# A nanobody against a Pseudomonadota endonuclease

The surface this nanobody covers on its target, an endonuclease from Pseudomonadota, consists of two helical stretches and the loops that follow them. Small side chains lie there among charged ones and a tyrosine.

Target sequence: MTAHLTLATALCVLGAALPATAQEIERTYPSPTAFIASTVTVPEGSEIIFLSGQLPDVADTTAAPGTVAAYGDTETQSESTFAKISALLATRDLTMGDVVSMTVYLVAPPGSDRMDFAAMMRAYNRYFGTAEQPNRPSRSTVQVAGLAAPGFLVEIEVTAARAAD

Starting nanobody: QVQLQESGGGLVQAGGSLRLSCAASGITGRVIYAAWYRQTPGKQRERIAIILSDGTTSYVDSVKGRFTISRDDAKNTMYLQMNSLIPEDTAVYYCNLHIVLRENVRDFWGRGTQVTVSS

Folding the sequences together gives this model.
Amino acid sequence: MTAHLTLATALCVLGAALPATAQEIERTYPSPTAFIASTVTVPEGSEIIFLSGQLPDVADTTAAPGTVAAYGDTETQSESTFAKISALLATRDLTMGDVVSMTVYLVAPPGSDRMDFAAMMRAYNRYFGTAEQPNRPSRSTVQVAGLAAPGFLVEIEVTAARAAD
Amino acid sequence: QVQLQESGGGLVQAGGSLRLSCAASGITGRVIYAAWYRQTPGKQRERIAIILSDGTTSYVDSVKGRFTISRDDAKNTMYLQMNSLIPEDTAVYYCNLHIVLRENVRDFWGRGTQVTVSS
């Protein structure tokens, strides 16, 4: 019986420095037409920007302050709020395509006990999942009893990220 | 159709000043912001100044304190005042509008104006 000794050679691979690949923010969707991402992965070393919740601007300066008439319906308020978010991101050299997480707080409009989800979605769809900006964030949308002042139907909070290098 | 036209570019000595104008026409939708970009050959366009609809401004570090973005809403015109110019400011300058339309958000661009700063 000949015993075979196998010498295991430990190969120390001193890697040539591979060029660093830029890590990208990765998004998964339940379908190509989904409104929102199932997951958004932000790689190590990314800059993360938390935006305070945004509220709509006055749409009608002739209406009494603190009324739905002053801020508009759910679609009008949502459009104003998304425009404000887009503008804030732009001061950081970011776009709506860099939004990784979103929470939408909706109040039922007067005369209803249900938030107007479809109205919010009409505004949202101008900014997300378009040919010009195909990315969608992870998102929750919830009905709340009220926001910081009367007449507000919409508040939107986002987090954005910029991948390193 | 939204159309943008830059003017005021040209040749200027280092240390000099220039004022660029961007006239806009055919605006539909809500303007989210207006901006100035510049591009040198072989490089990507760089946004150097931005003005939001509420009048808030922001600048890249290389132009802070030297350049000022402003607008005249009555004339639908945006401006870039450029002071203390240096040869590194030589580029094609583009104005930009970022607009939400009925179906999407779009960027609109001017054709550009050349700025050349001689030493």

All structures and binding outcomes here are computed predictions, not measurements. Residues are numbered sequentially along each chain, without an antibody numbering scheme. Every mutation is in the nanobody, and each mutant is built from and compared with the running best, initially the starting design.

## Mutant 1: E103W

Q: The binder's E103, in CDR3, only grazes target N125, R126 and T130. What does E103W do?

A: It is predicted to be neutral. Tryptophan grazes the same residues, which suggests that this position is too peripheral for a large ring to help. E103 stays.

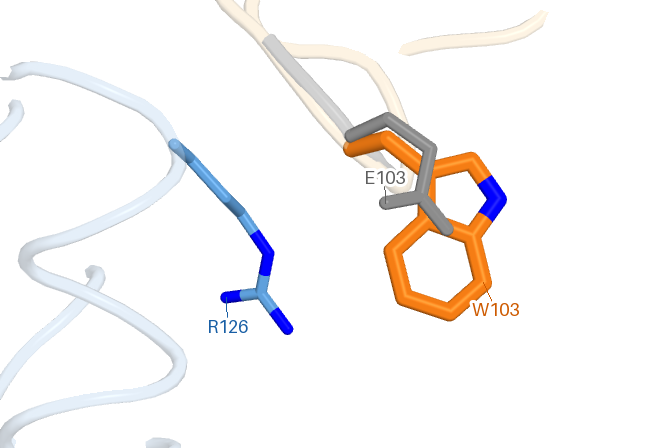
E103W beside target R126, with the old side chain gray, the new one orange and the target's residues blue. Each close-up shows one of several predicted models, with close polar atoms joined by dashes; some don't hold up in repeat predictions, and the text doesn't count them.

## Mutant 2: L52W/S58D

Q: In CDR2, L52 rests against target A87 and T91, while S58 hardly reaches T91. How does L52W/S58D fare?

A: It ranks far worse, and no reliable binding pose emerges. Tryptophan may be too bulky against the helix, or aspartate's charge may be unwelcome, but the pair does not separate these explanations.

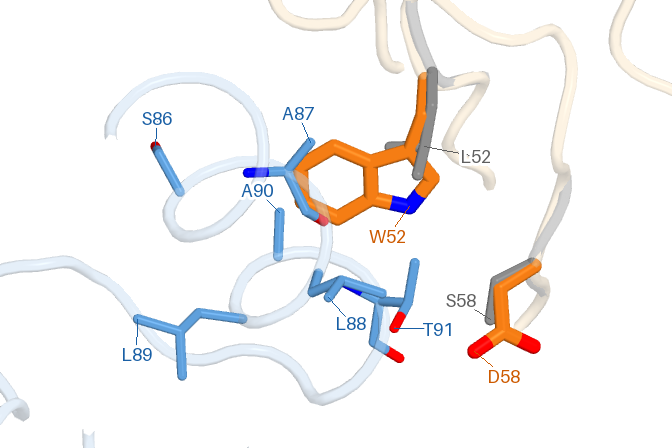
L52W/S58D laid onto the earlier design's pose, with target residues S86 through T91.

## Mutant 3: L101P

Q: L101, in CDR3, makes only glancing contact with target R126. What follows from L101P?

A: Predicted affinity falls steeply, and the binder cannot be placed with confidence. Proline restricts the backbone and lacks an amide hydrogen, so it may distort the loop where the neighboring V100 and R102 meet the target.

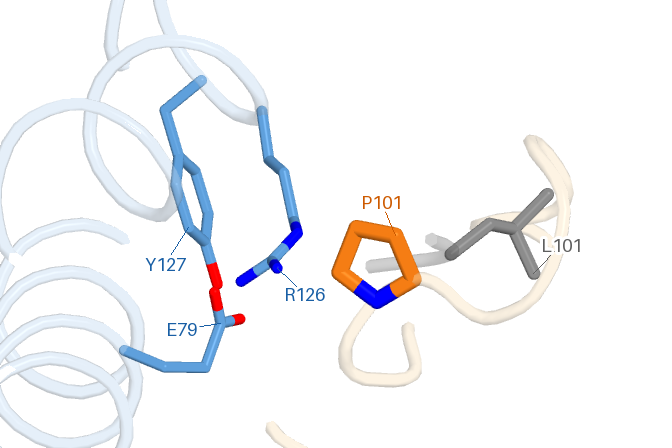
L101P with target E79, R126 and Y127.

## Mutant 4: S58H

Q: The small S58 of CDR2 sits almost out of reach of target T91. What is the effect of S58H?

A: It is predicted to strengthen binding. Histidine packs against T91, probably because its ring spans a gap that serine leaves open while remaining polar enough for an exposed edge. This mutant becomes the running best.

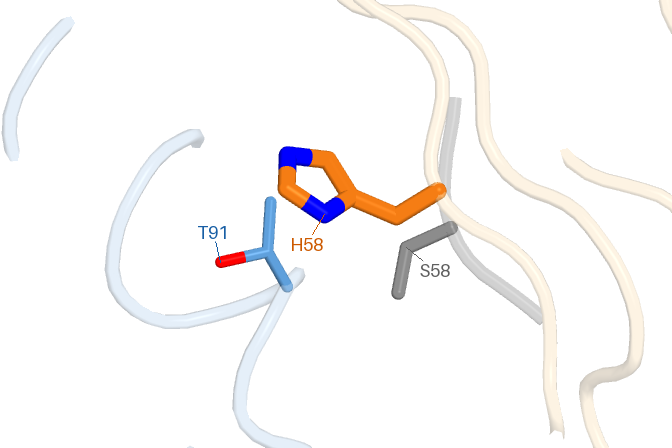
S58H beside target T91.

## Mutant 5: L101Y

Q: CDR3's L101 just brushes target R126. How does L101Y compare with the running best?

A: Predicted affinity is much lower, with no dependable pose. Leucine has little contact to lose, so the interface does not explain this. The aromatic ring may disturb the loop's own shape.

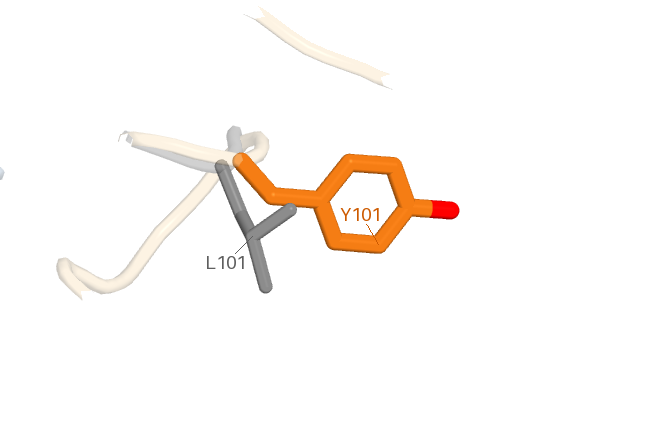
L101Y, with no target residue close enough to be drawn.

## Mutant 6: R102L

Q: R102, in CDR3, hydrogen-bonds to target R126 through its own backbone. What happens with R102L?

A: The mutant ranks worse, although leucine keeps the backbone bond. The side chain therefore seems to matter too, and a hydrophobic one may be poorly suited to these charged surroundings.

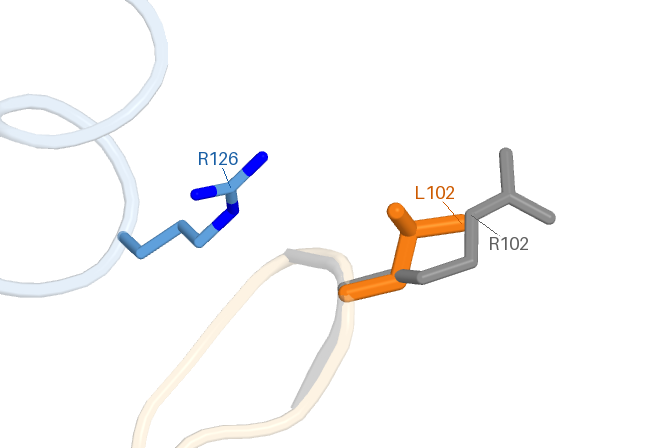
R102L beside target R126.

## Mutant 7: I32T/I50M

Q: CDR1's I32 lies against target A83, S86, A87 and Y127, and CDR2's I50 against target A90. What does I32T/I50M do?

A: It is predicted to be strongly deleterious, leaving the pose uncertain. Threonine would put a smaller, polar group on a largely nonpolar patch, a plausible cause, though the longer methionine may also contribute.

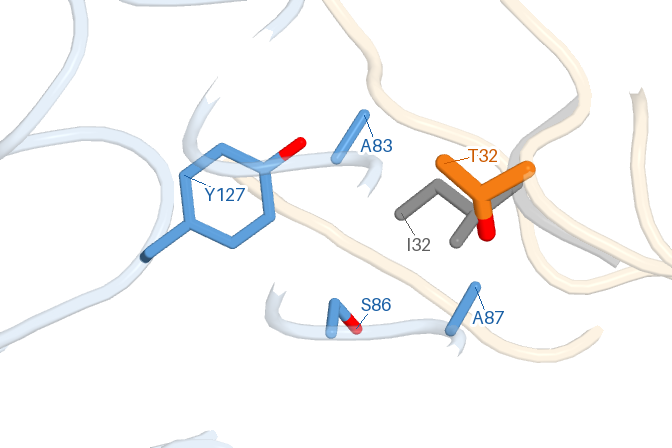
The I32T mutation with target A83, S86, A87 and Y127.

## Mutant 8: I50L/V105A

Q: I50 in CDR2 contacts target A90. V105 in CDR3 packs against target Y127 and forms a backbone-to-backbone hydrogen bond with target R126. How does I50L/V105A fare?

A: Predicted affinity rises. L50 reaches T91 as well as A90, A105 keeps valine's contacts, and the binder's framework residue R47 now packs against target D93. Leucine's different branching may fit the helix better, or alanine may ease the loop's approach. Neither is tested alone, and both pass into the running best.

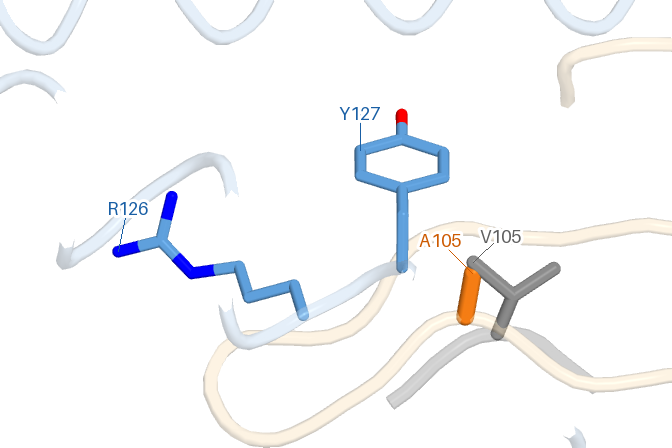
The V105A mutation with target R126 and Y127.

## Mutant 9: R102N

Q: The backbone of CDR3's R102 is hydrogen-bonded to target R126. What does R102N change?

A: Predicted affinity is about the same, and the backbone bond persists. Since asparagine is tolerated where leucine is not, polarity seems to count for more than length or positive charge. The running best keeps R102.

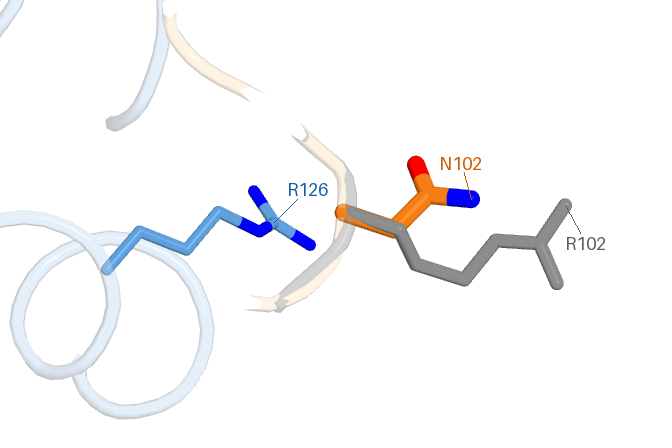
R102N beside target R126.

## Mutant 10: R30Y

Q: In CDR1, R30 leans on target S80. What is the result of R30Y?

A: It is predicted to weaken binding greatly, and no trustworthy pose is found. The target has acidic residues nearby, including E79, which may suit a flexible, positive arginine better than a rigid, neutral ring.

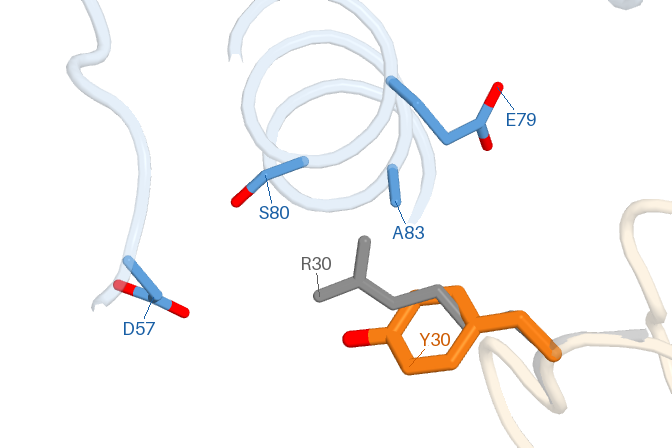
R30Y with target D57, E79, S80 and A83.

## Mutant 11: R102Y

Q: R102 again offers its backbone hydrogen bond to target R126. How does R102Y rank?

A: It ranks worse. The bond survives, but the binder's R47 no longer packs against target D93, hinting at a shift in the pose. Taken with leucine and asparagine, tyrosine suggests that this position disfavors large, mostly hydrophobic side chains.

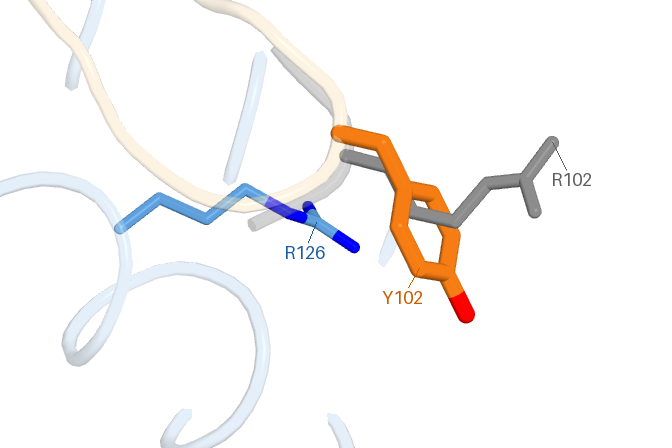
R102Y beside target R126.

## Mutant 12: A105Y

Q: A105, in CDR3, touches target Y127 and pairs its backbone with that of target R126. What does A105Y do?

A: Predicted affinity drops sharply, and the complex has no convincing arrangement. Backbone pairing holds this position close to the target, where there is apparently room for alanine or valine but not for tyrosine.

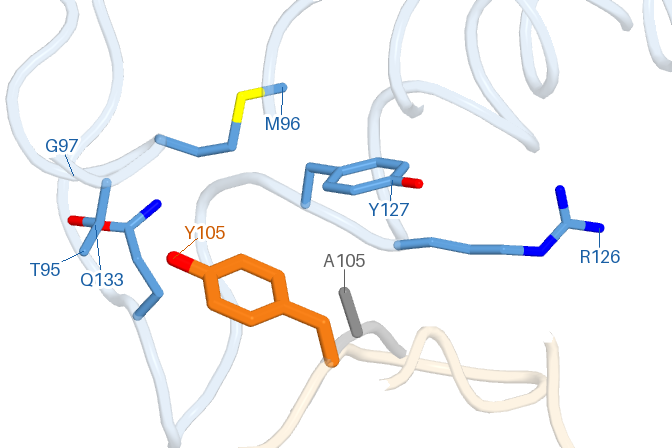
A105Y with nearby target residues, including M96, R126, Y127 and Q133.

## Mutant 13: L52A

Q: CDR2's L52 covers target A87 and T91. What is the effect of L52A?

A: It is predicted to be deleterious. Alanine scarcely reaches A87 and loses T91. The binder's L50 also loses its packing on target T91, as does its R47 on target D93. Leucine's bulk thus appears to help seat the neighboring residues too.

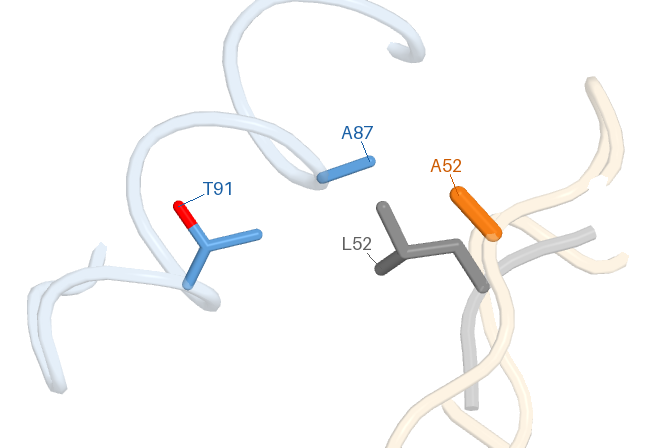
L52A with target A87 and T91.

## Mutant 14: I32D

Q: I32, in CDR1, nestles among target A83, S86, A87 and Y127. How does I32D fare?

A: It ranks far worse, without a credible pose. This single mutation isolates the position's importance. Aspartate probably gives up hydrophobic packing while burying a negative charge that none of these neighbors can balance.

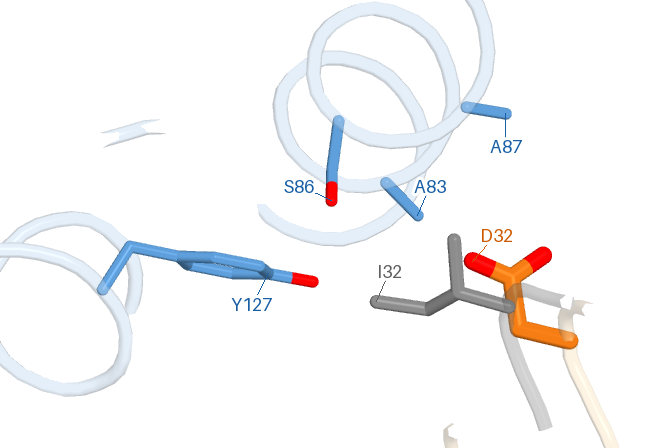
I32D laid onto the earlier design's pose, with target A83, S86, A87 and Y127.

## Mutant 15: L101N

Q: L101 in CDR3 has only a marginal contact with target R126. What follows from L101N?

A: Predicted affinity is higher. Asparagine still hardly touches R126, but the binder's R30 gains a salt bridge with target E79. The benefit seems indirect: a small, neutral, polar residue may let the loops settle in a way that leucine, proline and tyrosine do not. N101 joins the running best.

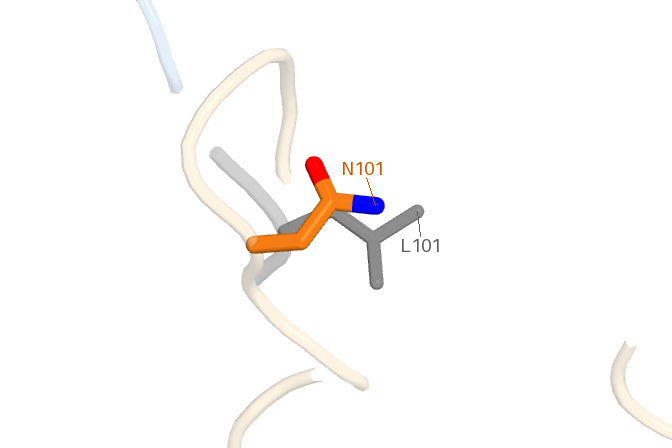
L101N, with no target residue near enough to be drawn.

## Mutant 16: H98E/R106N

Q: In CDR3, H98 hydrogen-bonds to target S86, and R106 packs against target E132 and forms a salt bridge with it. What does H98E/R106N do?

A: It is predicted to weaken binding severely, and the pose becomes unreliable. Asparagine cannot form the salt bridge, and glutamate may not reproduce histidine's hydrogen bond. Either loss, or both, could be responsible.

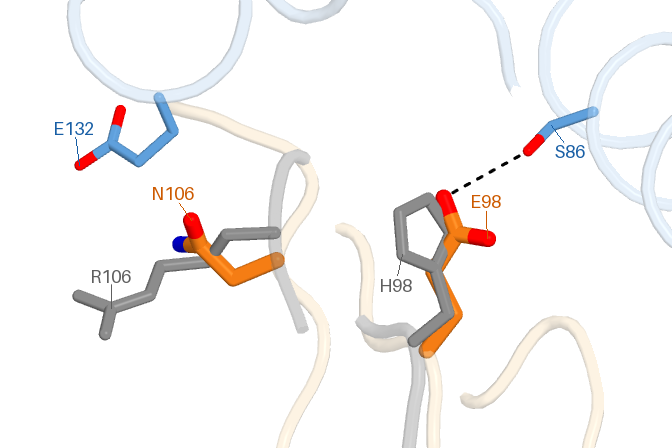
H98E/R106N with target S86 and E132.

## Mutant 17: I32R/R106H

Q: CDR1's I32 sits on target A83, S86, A87 and Y127, while CDR3's R106 ion-pairs with target E132. How does I32R/R106H compare?

A: Predicted affinity is far lower, with no well-supported pose. Arginine brings bulk and charge to the patch that also disfavors aspartate, and the shorter, mostly neutral histidine is probably a poor partner for E132. Their shares of the loss are unknown.

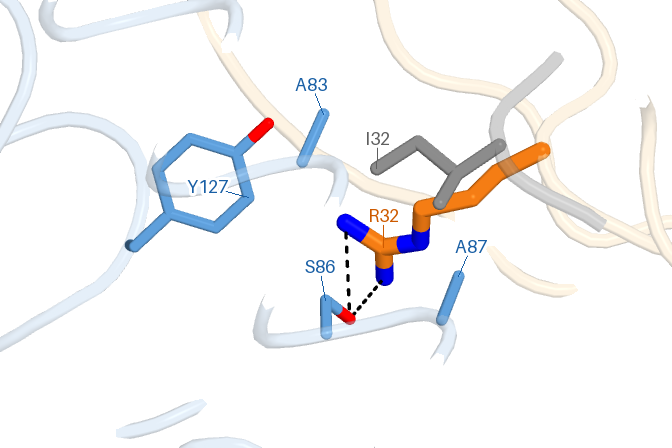
The I32R mutation with target A83, S86, A87 and Y127.

## Mutant 18: V100L/N101D

Q: In CDR3, V100 packs against target E79, R126 and Y127, and N101 skims R126. What happens with V100L/N101D?

A: The mutant ranks far worse, though it still has a pose. L100 keeps R126 and Y127 but loses E79, while D101 remains marginal. The binder's N104 gains packing on target R126, but its R30 loses the salt bridge to target E79, and its I32 slips off target S86 and Y127. The longer leucine may push CDR1 away, or aspartate's charge may rearrange the loops. Neither mutation is kept.

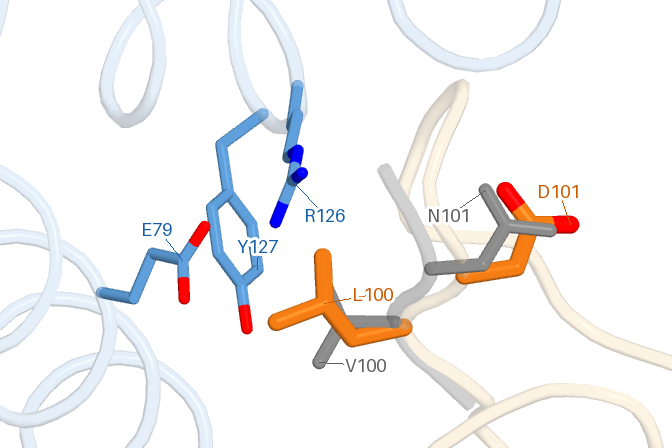
V100L/N101D with target E79, R126 and Y127.

## The final design

The best design overall is mutant 15, which carries I50L/S58H/L101N/V105A. It ranks far better than the start, and its interface is predicted with confidence.

Final sequence: QVQLQESGGGLVQAGGSLRLSCAASGITGRVIYAAWYRQTPGKQRERIALILSDGTTHYVDSVKGRFTISRDDAKNTMYLQMNSLIPEDTAVYYCNLHIVNRENARDFWGRGTQVTVSS

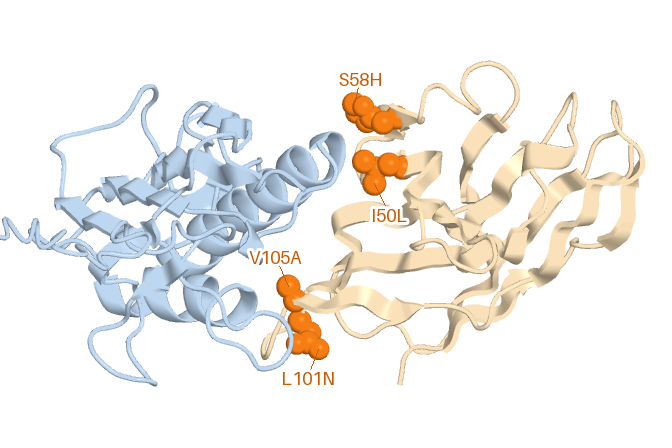
The whole final complex, with the target pale blue, the binder pale orange and the side chains that differ from the start as orange spheres.

## What this target wants from a binder

Along the target helix from A83 to T91, the predictions favor hydrophobic side chains of moderate size. The binder's I32 covers A83, S86 and A87 and reaches target Y127, while its L50 and L52 together cover A87, A90 and T91. Binder Y33 adds packing on A90, and a histidine at 58 extends the contact with T91.

At target R126 and Y127, they favor a closely fitting CDR3: valine at 100, a small residue at 105, and backbone hydrogen bonds from 102 and 105. Asparagine does best at 101, and arginine or asparagine suits 102.

Around this core, binder arginines meet target acids in the final model: R30 with E79, R47 with D93, R102 with E75 and R106 with E132. R102 also lies near the like-charged target R126, which may offset its salt bridge. The binder's H98 hydrogen-bonds to target S86, although H98, V100 and R106 are only ever changed in paired mutations, so their individual value is uncertain.

The predictions argue against charge at binder position 32, shrinking 52 to alanine, proline at 101, leucine at 102, and tyrosine at 30, 101, 102 or 105.